Scientist: What surface does this 73-residue minibinder cover on the antitoxin Xre-like helix-turn-helix domain-containing protein from Terasakiella sp. SH-1?

The target is MSQAFDIQTSTRRKQLSASALKAFFQIARLWQLSNAECITLLGLSHSSTFYRWRKSTETARLKRDTLERISHILAIYKALQILLPNHQRADSWIRENNKAPIFANRPALDRMLAGNVADLFVVRRYLETHI

The starting binder is RRELYRFIIREIDEMADEYRDVSEDLELFKDIFAVFMLEEFRERGADDPDSVERILEEYKETFDEFIRYLLEQ

In silico complex, binder last:
């Protein structure tokens, strides 16, 4: 019973993991993120894990922390598309200097790259309150 | 265009409404689906509600299939 539940849970998480990573990589392409930036945003300790996933997302089984990071990143992307329907502006926003106090006249991406899940959440909340 | 994007997000939320699962996985999947559909609309030049609805209908079966996987407990 416990093993069957674990196998079932593993399969569901693997399917969700692949889809979440594919969405993340699409955003990474649109935002022109470097591999190093992607590794930091995903909270990965080892670059080899990232390159394996980039080669085949179907091999990934994401931990809760990584799924949470991706969830925030997807929500940030979604909020930007609503707020800035011009695609160029929406996709370039994270690299533009921002005078809001939480960004300290630096790009939102700088805060997102600080490495903490909480920084992703702060950027997400900022954008969502402006919808 | 801002109103169109709000319409898109509302339509995706309504597609998930019949499942009424408050699971964190459902919310993540809705966002995943939205990311892919927004790119699909760009690629196909969908710039009005009727085009959006037609394209979402094309993906209805795919959407439901993924929801079934997420809801298996």
């Amino acid at each position: 019973m416990s093993q069957a539940f674990d196998i079932q849970t593993s399969t569901r998480r693997k399917q969700l993991s692949a889809s979440a990573l594919k969405a993340f990589f699409q955003i990474a392409r649109l935002w022109q993120l470097s591999n190093a930036e992607c590794i930091t945003l995903l909270g990965l300790s080892h670059s080899s894990t990232f390159y394996r996933w980039r080669k085949s997302t179907e091999t990934a089984r994401l931990k809760r922390d990584t799924l949470e990071r991706i969830s925030h990143i997807l929500a940030i992307y979604k909020a930007l598309q609503i707020l800035l329907p011009n695609h160029q502006r929406a996709d370039s926003w994270i690299r533009e200097n921002n005078k809001a106090p939480i960004f300290a006249n630096r790009p939102a991406l700088d805060r997102m790259l600080a490495g903490n899940v909480a920084d992703l959440f702060v950027v997400r909340r900022y954008l969502e309150t402006h919808i | 265009r801002r109103e169109l994007y709000r319409f898109i997000i509302r339509e995706i939320d309504e597609m998930a409404d019949e499942y009424r699962d408050v699971s964190e996985d459902l919310e993540l999947f809705k966002d995943i689906f939205a990311v892919f559909m927004l790119e699909e609309f760009r690629e196909r030049g969908a710039d009005d509600p009727d085009s959006v609805e037609r394209i979402l209908e094309e993906y209805k079966e795919t959407f439901d299939e993924f929801i079934r996987y997420l809801l298996e407990q």

Colleague: A mostly helical face, where the target's nonpolar A20, A23, I27, L74 and I82 lie among polar residues such as Q26, K78 and Q81. The binder's second helix covers most of it, with the first helix beside target I82 and the third near target Q15. Nothing here comes from an assay: all structures and effects on binding are a model's predictions.

Scientist: Taking the start as the incumbent, our best so far, does the mutant with R2->A, I9->S and R42->Y tend to improve or spoil binding?

Colleague: It is predicted to spoil it badly, and the binder sits differently. Binder R2 loses its contact with target I82, and S9 only grazes target K78, where isoleucine rested against K78 and I82. Y42 gives up arginine's hydrogen bonds to target Q81 and H87 and its salt bridge to D91. Any of these losses could contribute.

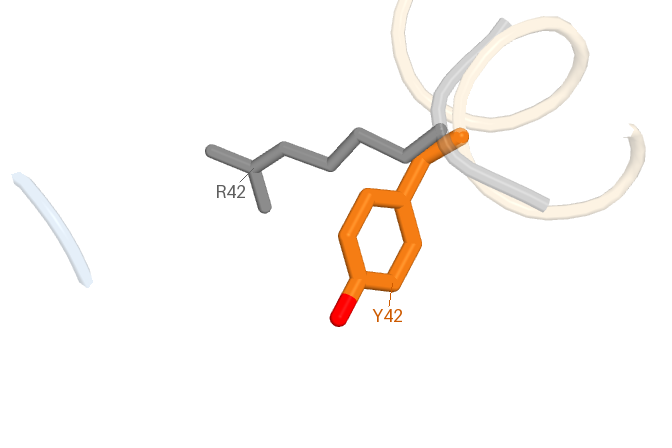
R42->Y, with the old binder laid onto the new pose and no target residue near enough to draw; close-ups show old side chains gray, new ones orange and target residues blue. These views use one predicted model apiece and draw its polar contacts as dashes; some don't hold up in repeat predictions, and the text doesn't count them.

Scientist: What's the binding outcome of I9->V, E14->R and E39->Q?

Colleague: No meaningful shift is predicted. The smaller V9 keeps target K78 but loses I82, position 14 has no steady target contact either way, and Q39 lies against target Q26 as glutamate did. Binder R42 also loses its hydrogen bonds, with no evident net cost.

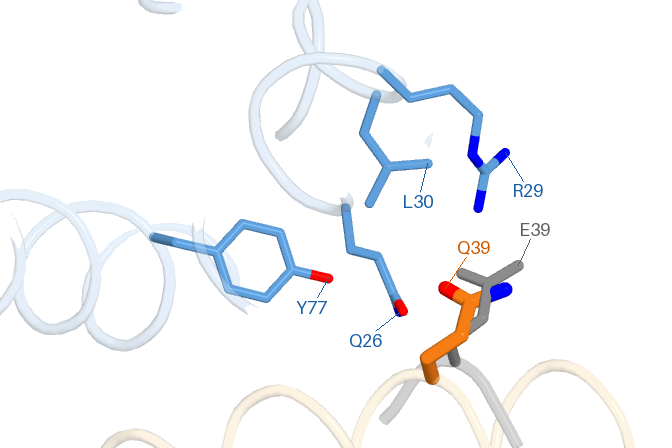
E39->Q beside target Q26, R29, L30 and Y77.

Scientist: Does V35->L weaken or strengthen the association?

Colleague: It weakens it greatly in the prediction, leaving no reliable placement for the binder. V35, in the second helix, nestles among target A23, I27, L74 and Y77. Leucine is also nonpolar but reaches farther, so I infer that the site has little spare room.

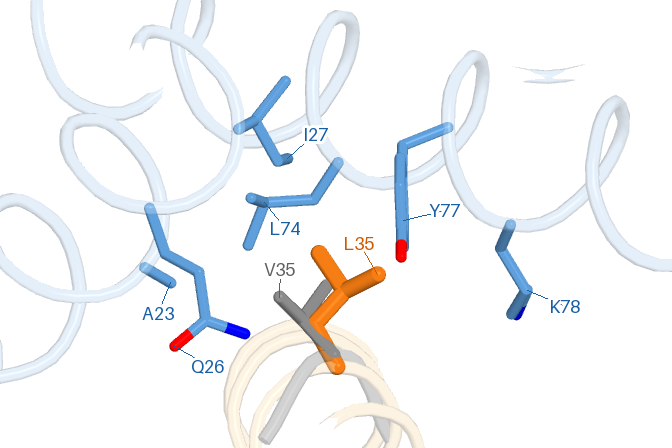
V35->L laid onto the earlier pose, among target A23, I27, L74 and Y77.

Scientist: Do I9->V, I32->E and R42->Q improve or spoil binding?

Colleague: They spoil predicted binding severely, and the new contacts are too uncertain to describe. Binder I32 lay against target S19, A20 and L74, where burying a charge would probably be costly. Glutamine also cannot replace R42's salt bridge, and V9 shortens a contacting side chain, so the blame cannot be assigned.

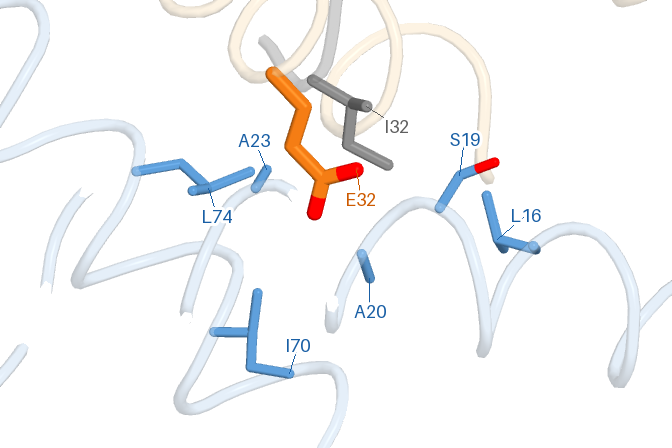
I32->E laid onto the earlier pose, near target S19, A20, A23 and L74.

Scientist: What comes of L38->F, E39->Q and Y69->D?

Colleague: A predicted improvement, making this the incumbent. Binder L38 met target Q81, whereas the broader F38 ring spans Y77, K78 and Q81. Q39 hydrogen-bonds to target Q26, while D69 largely withdraws from target Q15. The ring and the hydrogen bond are plausible contributors, though neither is tested alone.

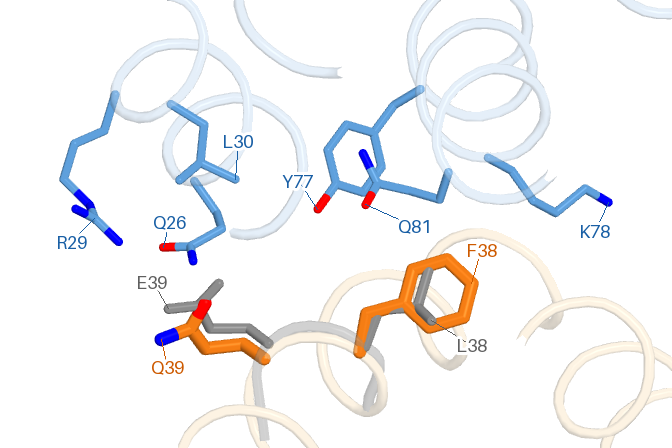
L38->F and E39->Q with target Q26, Y77, K78 and Q81.

Scientist: Does the mutant with R2->Y, F66->Y and E72->N weaken or strengthen the association?

Colleague: It does neither, by prediction. Y2 adds target L83 to its I82 contact. Y66 reaches target I7 and hydrogen-bonds to S19 and the backbone of Q15, residues that phenylalanine only brushed. Position 72 still skims target R12. Extra contacts evidently need not make a better design.

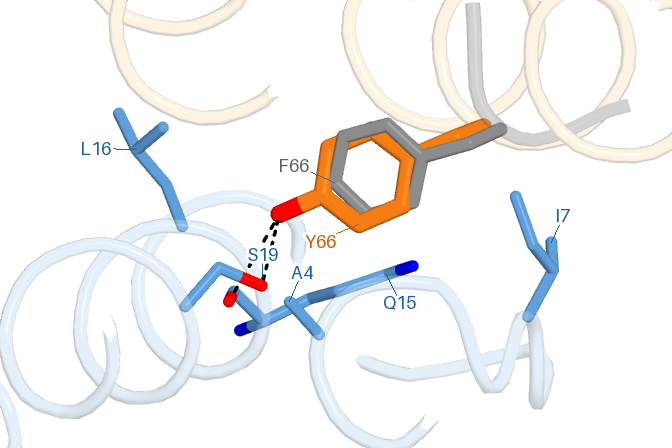
F66->Y beside target I7, Q15, L16 and S19.

Scientist: Do R6->I, D69->E and E72->W tend to help or spoil binding?

Colleague: They seem to do neither in the model. I6 settles against target I82, which arginine only grazed, but positions 69 and 72 still make just glancing contact around target R12 and Q15.

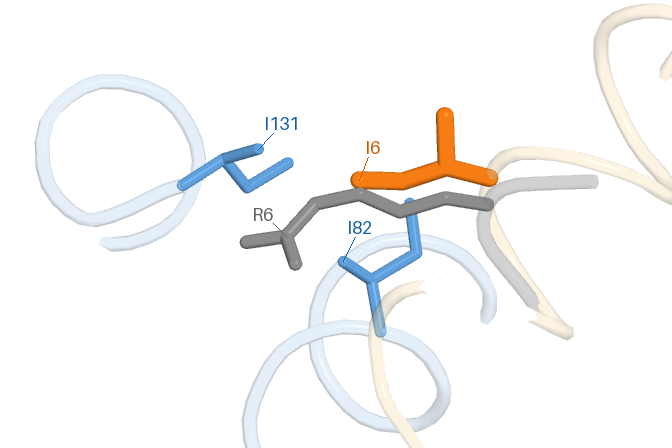
R6->I with target I82 and I131.

Scientist: What's the outcome of Y5->F, I32->Y and Q39->E?

Colleague: A large reduction in predicted binding. Binder F5 keeps target Q81 and I82 but loses P85, Y32 keeps target S19 and A23 but loses A20 and L74, and E39 lacks the hydrogen bond to target Q26. Tyrosine may fit poorly where isoleucine sat, though the other substitutions could matter too.

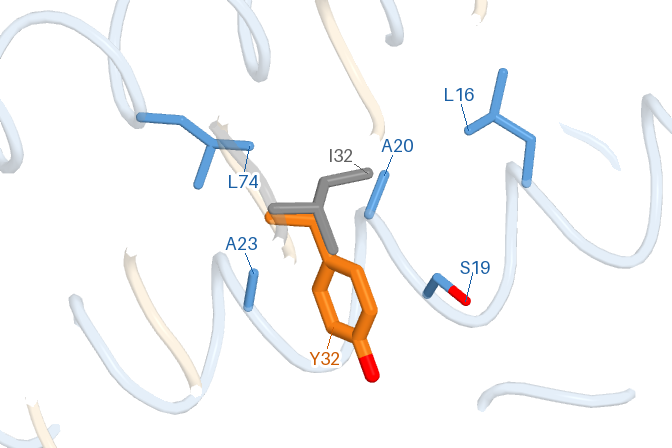
I32->Y among target S19, A20, A23 and L74.

Scientist: Do R2->Q, R6->E and D69->E weaken or strengthen the association?

Colleague: Neither, as computed. Q2 retains arginine's contact with target I82, E6 now leans on it too, and E69 gains a hydrogen bond to target Q15. These positions appear to tolerate varied chemistry.

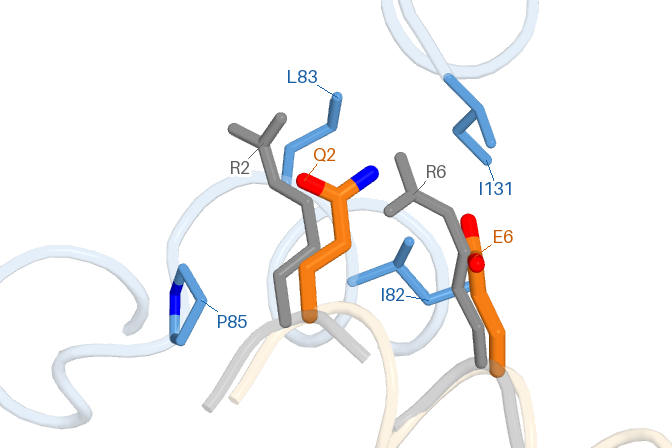
R2->Q and R6->E near target I82, L83, P85 and I131.

Scientist: Does F66->E improve or spoil binding?

Colleague: It is predicted to improve it, and joins the incumbent. Binder F66, in the third helix, only brushed target Q15 and S19, and glutamate makes no lasting contact, so the contacts don't explain the gain.

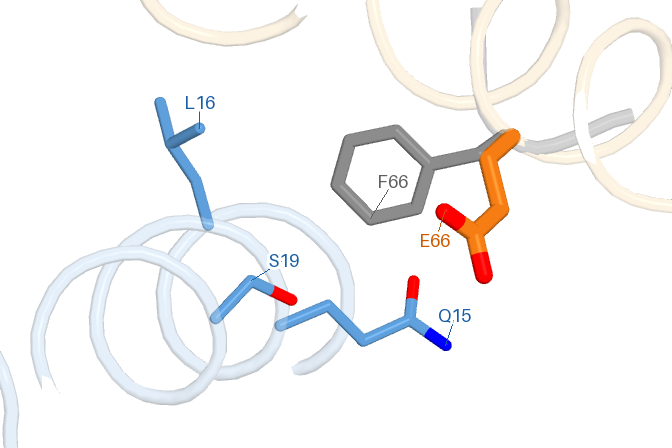
F66->E with target Q15, L16 and S19.

Scientist: What's the binding outcome of R6->K?

Colleague: No meaningful computed shift. Lysine keeps the positive charge and rests on target I82, where arginine skimmed I82 and I131. As with isoleucine and glutamate here, closer contact brings no apparent benefit.

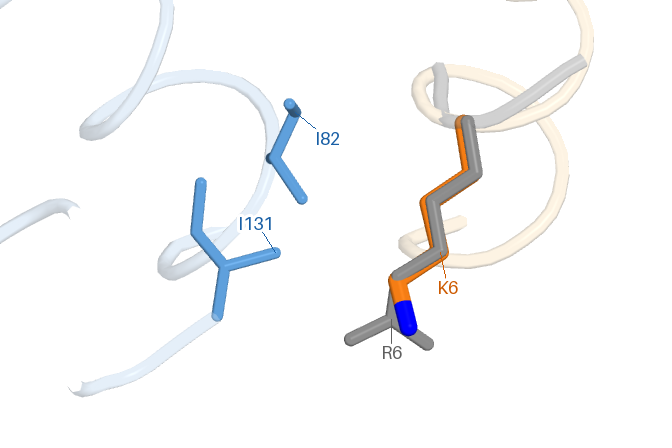
R6->K beside target I82 and I131.

Scientist: Do R2->M, V35->Y and L70->E weaken or strengthen the association?

Colleague: They weaken it sharply in the model. M2 sits closer to target I82 and L83, and Y35 keeps valine's partners while hydrogen-bonding to target Q26. But E70 trades target L16 for Q15, and binder D31 loses its salt bridge to target K78. Bulk at 35 may disturb the surrounding fit, consistent with the leucine mutant, though losing nonpolar L70 could also hurt.

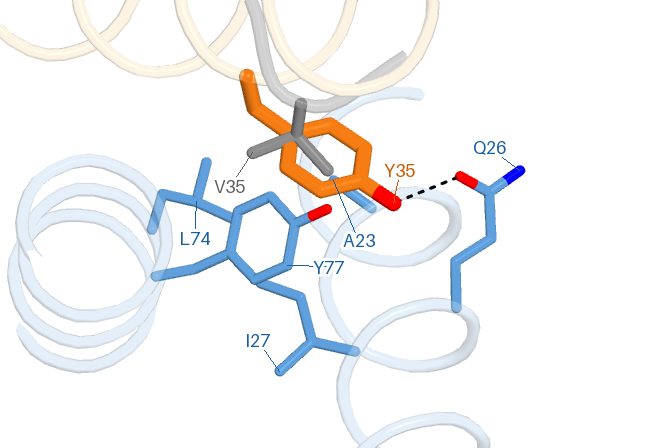
V35->Y among target A23, Q26, I27, L74 and Y77.

Scientist: Do R1->M, I9->V and L26->V tend to improve or spoil binding?

Colleague: They improve predicted binding, and all pass into the incumbent. M1 loosens arginine's contact with target P85, V9 touches target I82 as well as K78, and position 26 stays off the interface. I9->V also appeared in a neutral mutant and a much poorer one, so I cannot single it out.

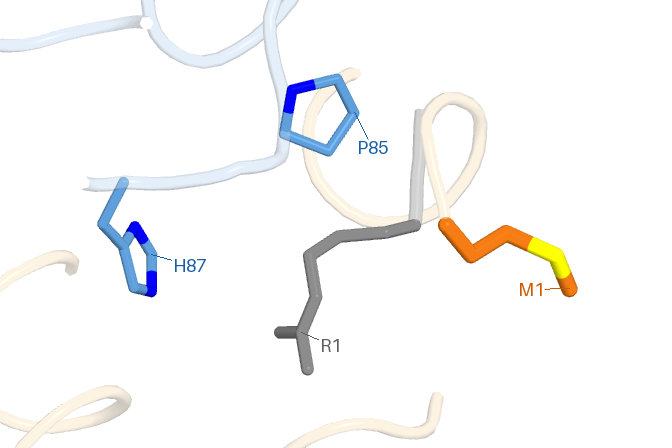
R1->M near target P85 and H87.

Scientist: What results from T62->F?

Colleague: A reduction in expected binding. Threonine had no steady target contact, and the new ring reaches the target's F5. However, the salt bridges from binder D25 to target R12 and binder R42 to target D91 disappear, perhaps outweighing that gain.

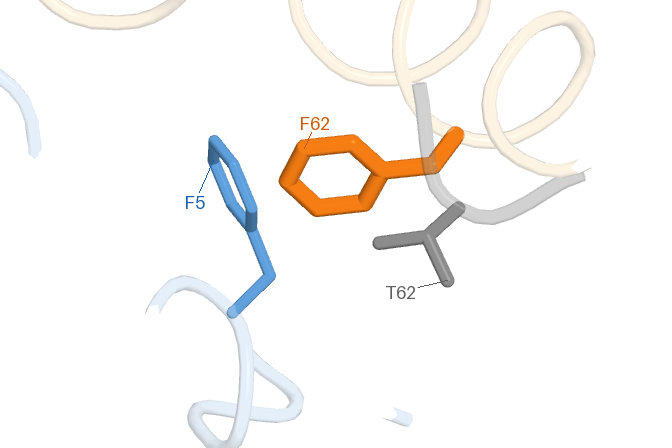
T62->F beside target F5.

Scientist: Does E40->I weaken or strengthen the association?

Colleague: It is predicted to do neither. Although position 40 lies in the second helix, neither side chain engages the target steadily, which may be why its charge is dispensable.

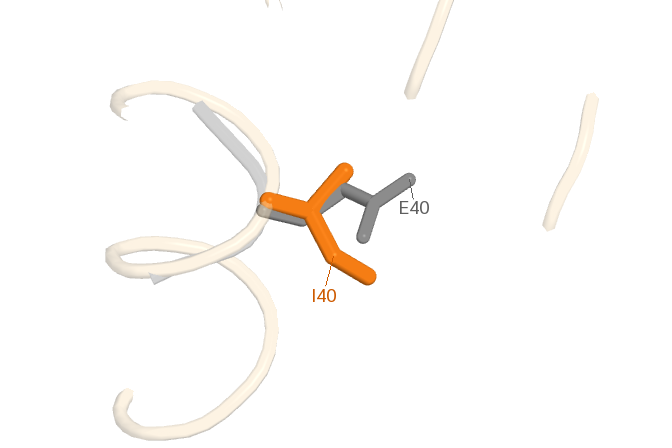
E40->I, with no target residue near enough to draw.

Scientist: Does A34->I improve or spoil binding?

Colleague: It spoils it in the model. Isoleucine presses on target K78, which alanine scarcely reached, but binder I32 loses target L74, V35 loses target A23, and D25 loses its salt bridge to target R12. The added bulk may nudge the second helix from its seat.

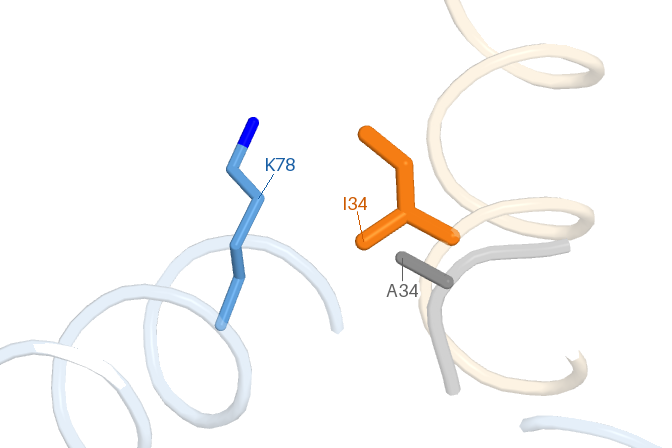
A34->I beside target K78.

Scientist: What's the outcome of Y5->W, I32->L and R42->Y?

Colleague: A large predicted reduction, with no trustworthy bound arrangement. In the incumbent, Y5 and R42 hydrogen-bond to target H87, R42 pairs with target D91, and I32 fits against target S19, A20 and L74. Altered shape or lost charge could each be responsible.

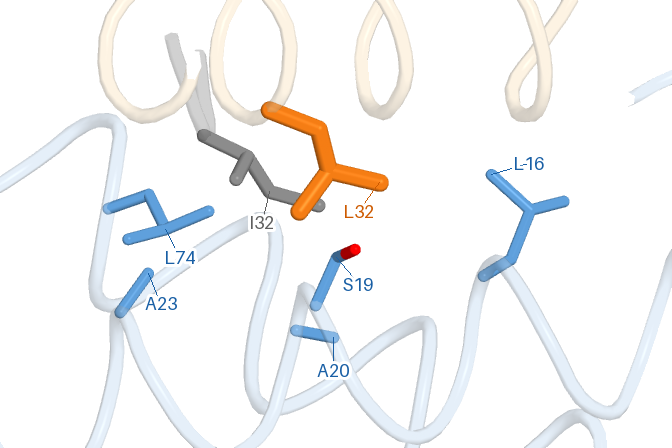
I32->L laid onto the earlier pose, near target S19, A20, A23 and L74.

Scientist: Does I12->V weaken or strengthen the association?

Colleague: It weakens the modelled association greatly. Neither residue has steady target contact, yet binder D25 loses its salt bridge to target R12, V35 its contact with target A23, and R42 its hydrogen bond to target H87. I infer that I12 supports the binder's own fold from the first helix.

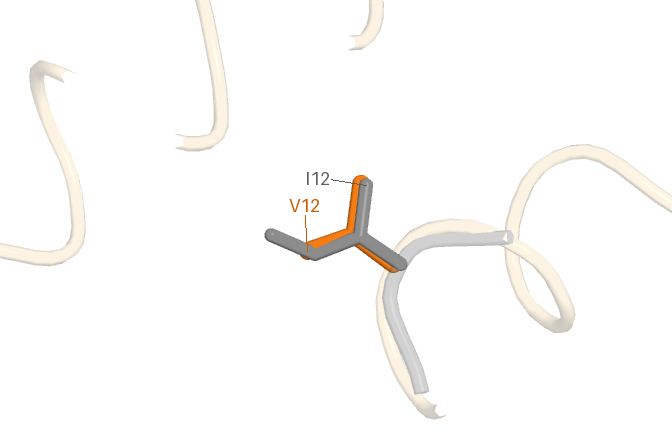
I12->V, with no target residue close enough to show.

Scientist: Which design is best overall?

Colleague: The incumbent carrying R1->M, I9->V, L26->V, L38->F, E39->Q, F66->E and Y69->D. It is predicted to be far better than the start, with a confidently modelled interface.

Its sequence is MRELYRFIVREIDEMADEYRDVSEDVELFKDIFAVFMFQEFRERGADDPDSVERILEEYKETFDEEIRDLLEQ

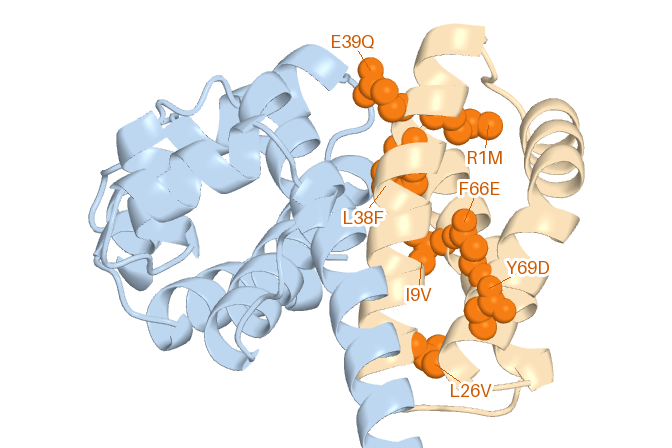
The final complex, with the target pale blue, the binder pale orange and side chains that differ from the start as orange spheres.

Scientist: What does this target want from a binder?

Colleague: The predictions favor a closely fitted second helix, with the binder's beta-branched I32 and V35 against the target's nonpolar patch around A20, A23 and L74, and a small residue at 34. Aromatic F38 beside target Y77 and neutral, polar Q39 beside target Q26 belong to a favored combination. Around them, the best design keeps complementary charges: binder D25 with target R12 and R64, D31 with target K78, and R42 with target D91. Binder Y5 and V9 cover target I82, L70 covers target L16, and I12 seems to provide internal support.

Binder positions 2, 6, 40 and 69 look permissive, and glutamate is preferred to phenylalanine at 66. The predictions disfavor extra bulk at 34, 35 or 62 and shortening I12. Every mutant replacing I32 or R42 also fares far worse, though always alongside other substitutions. Above all, they argue against gaining a new contact at the expense of the central packing and its surrounding salt bridges.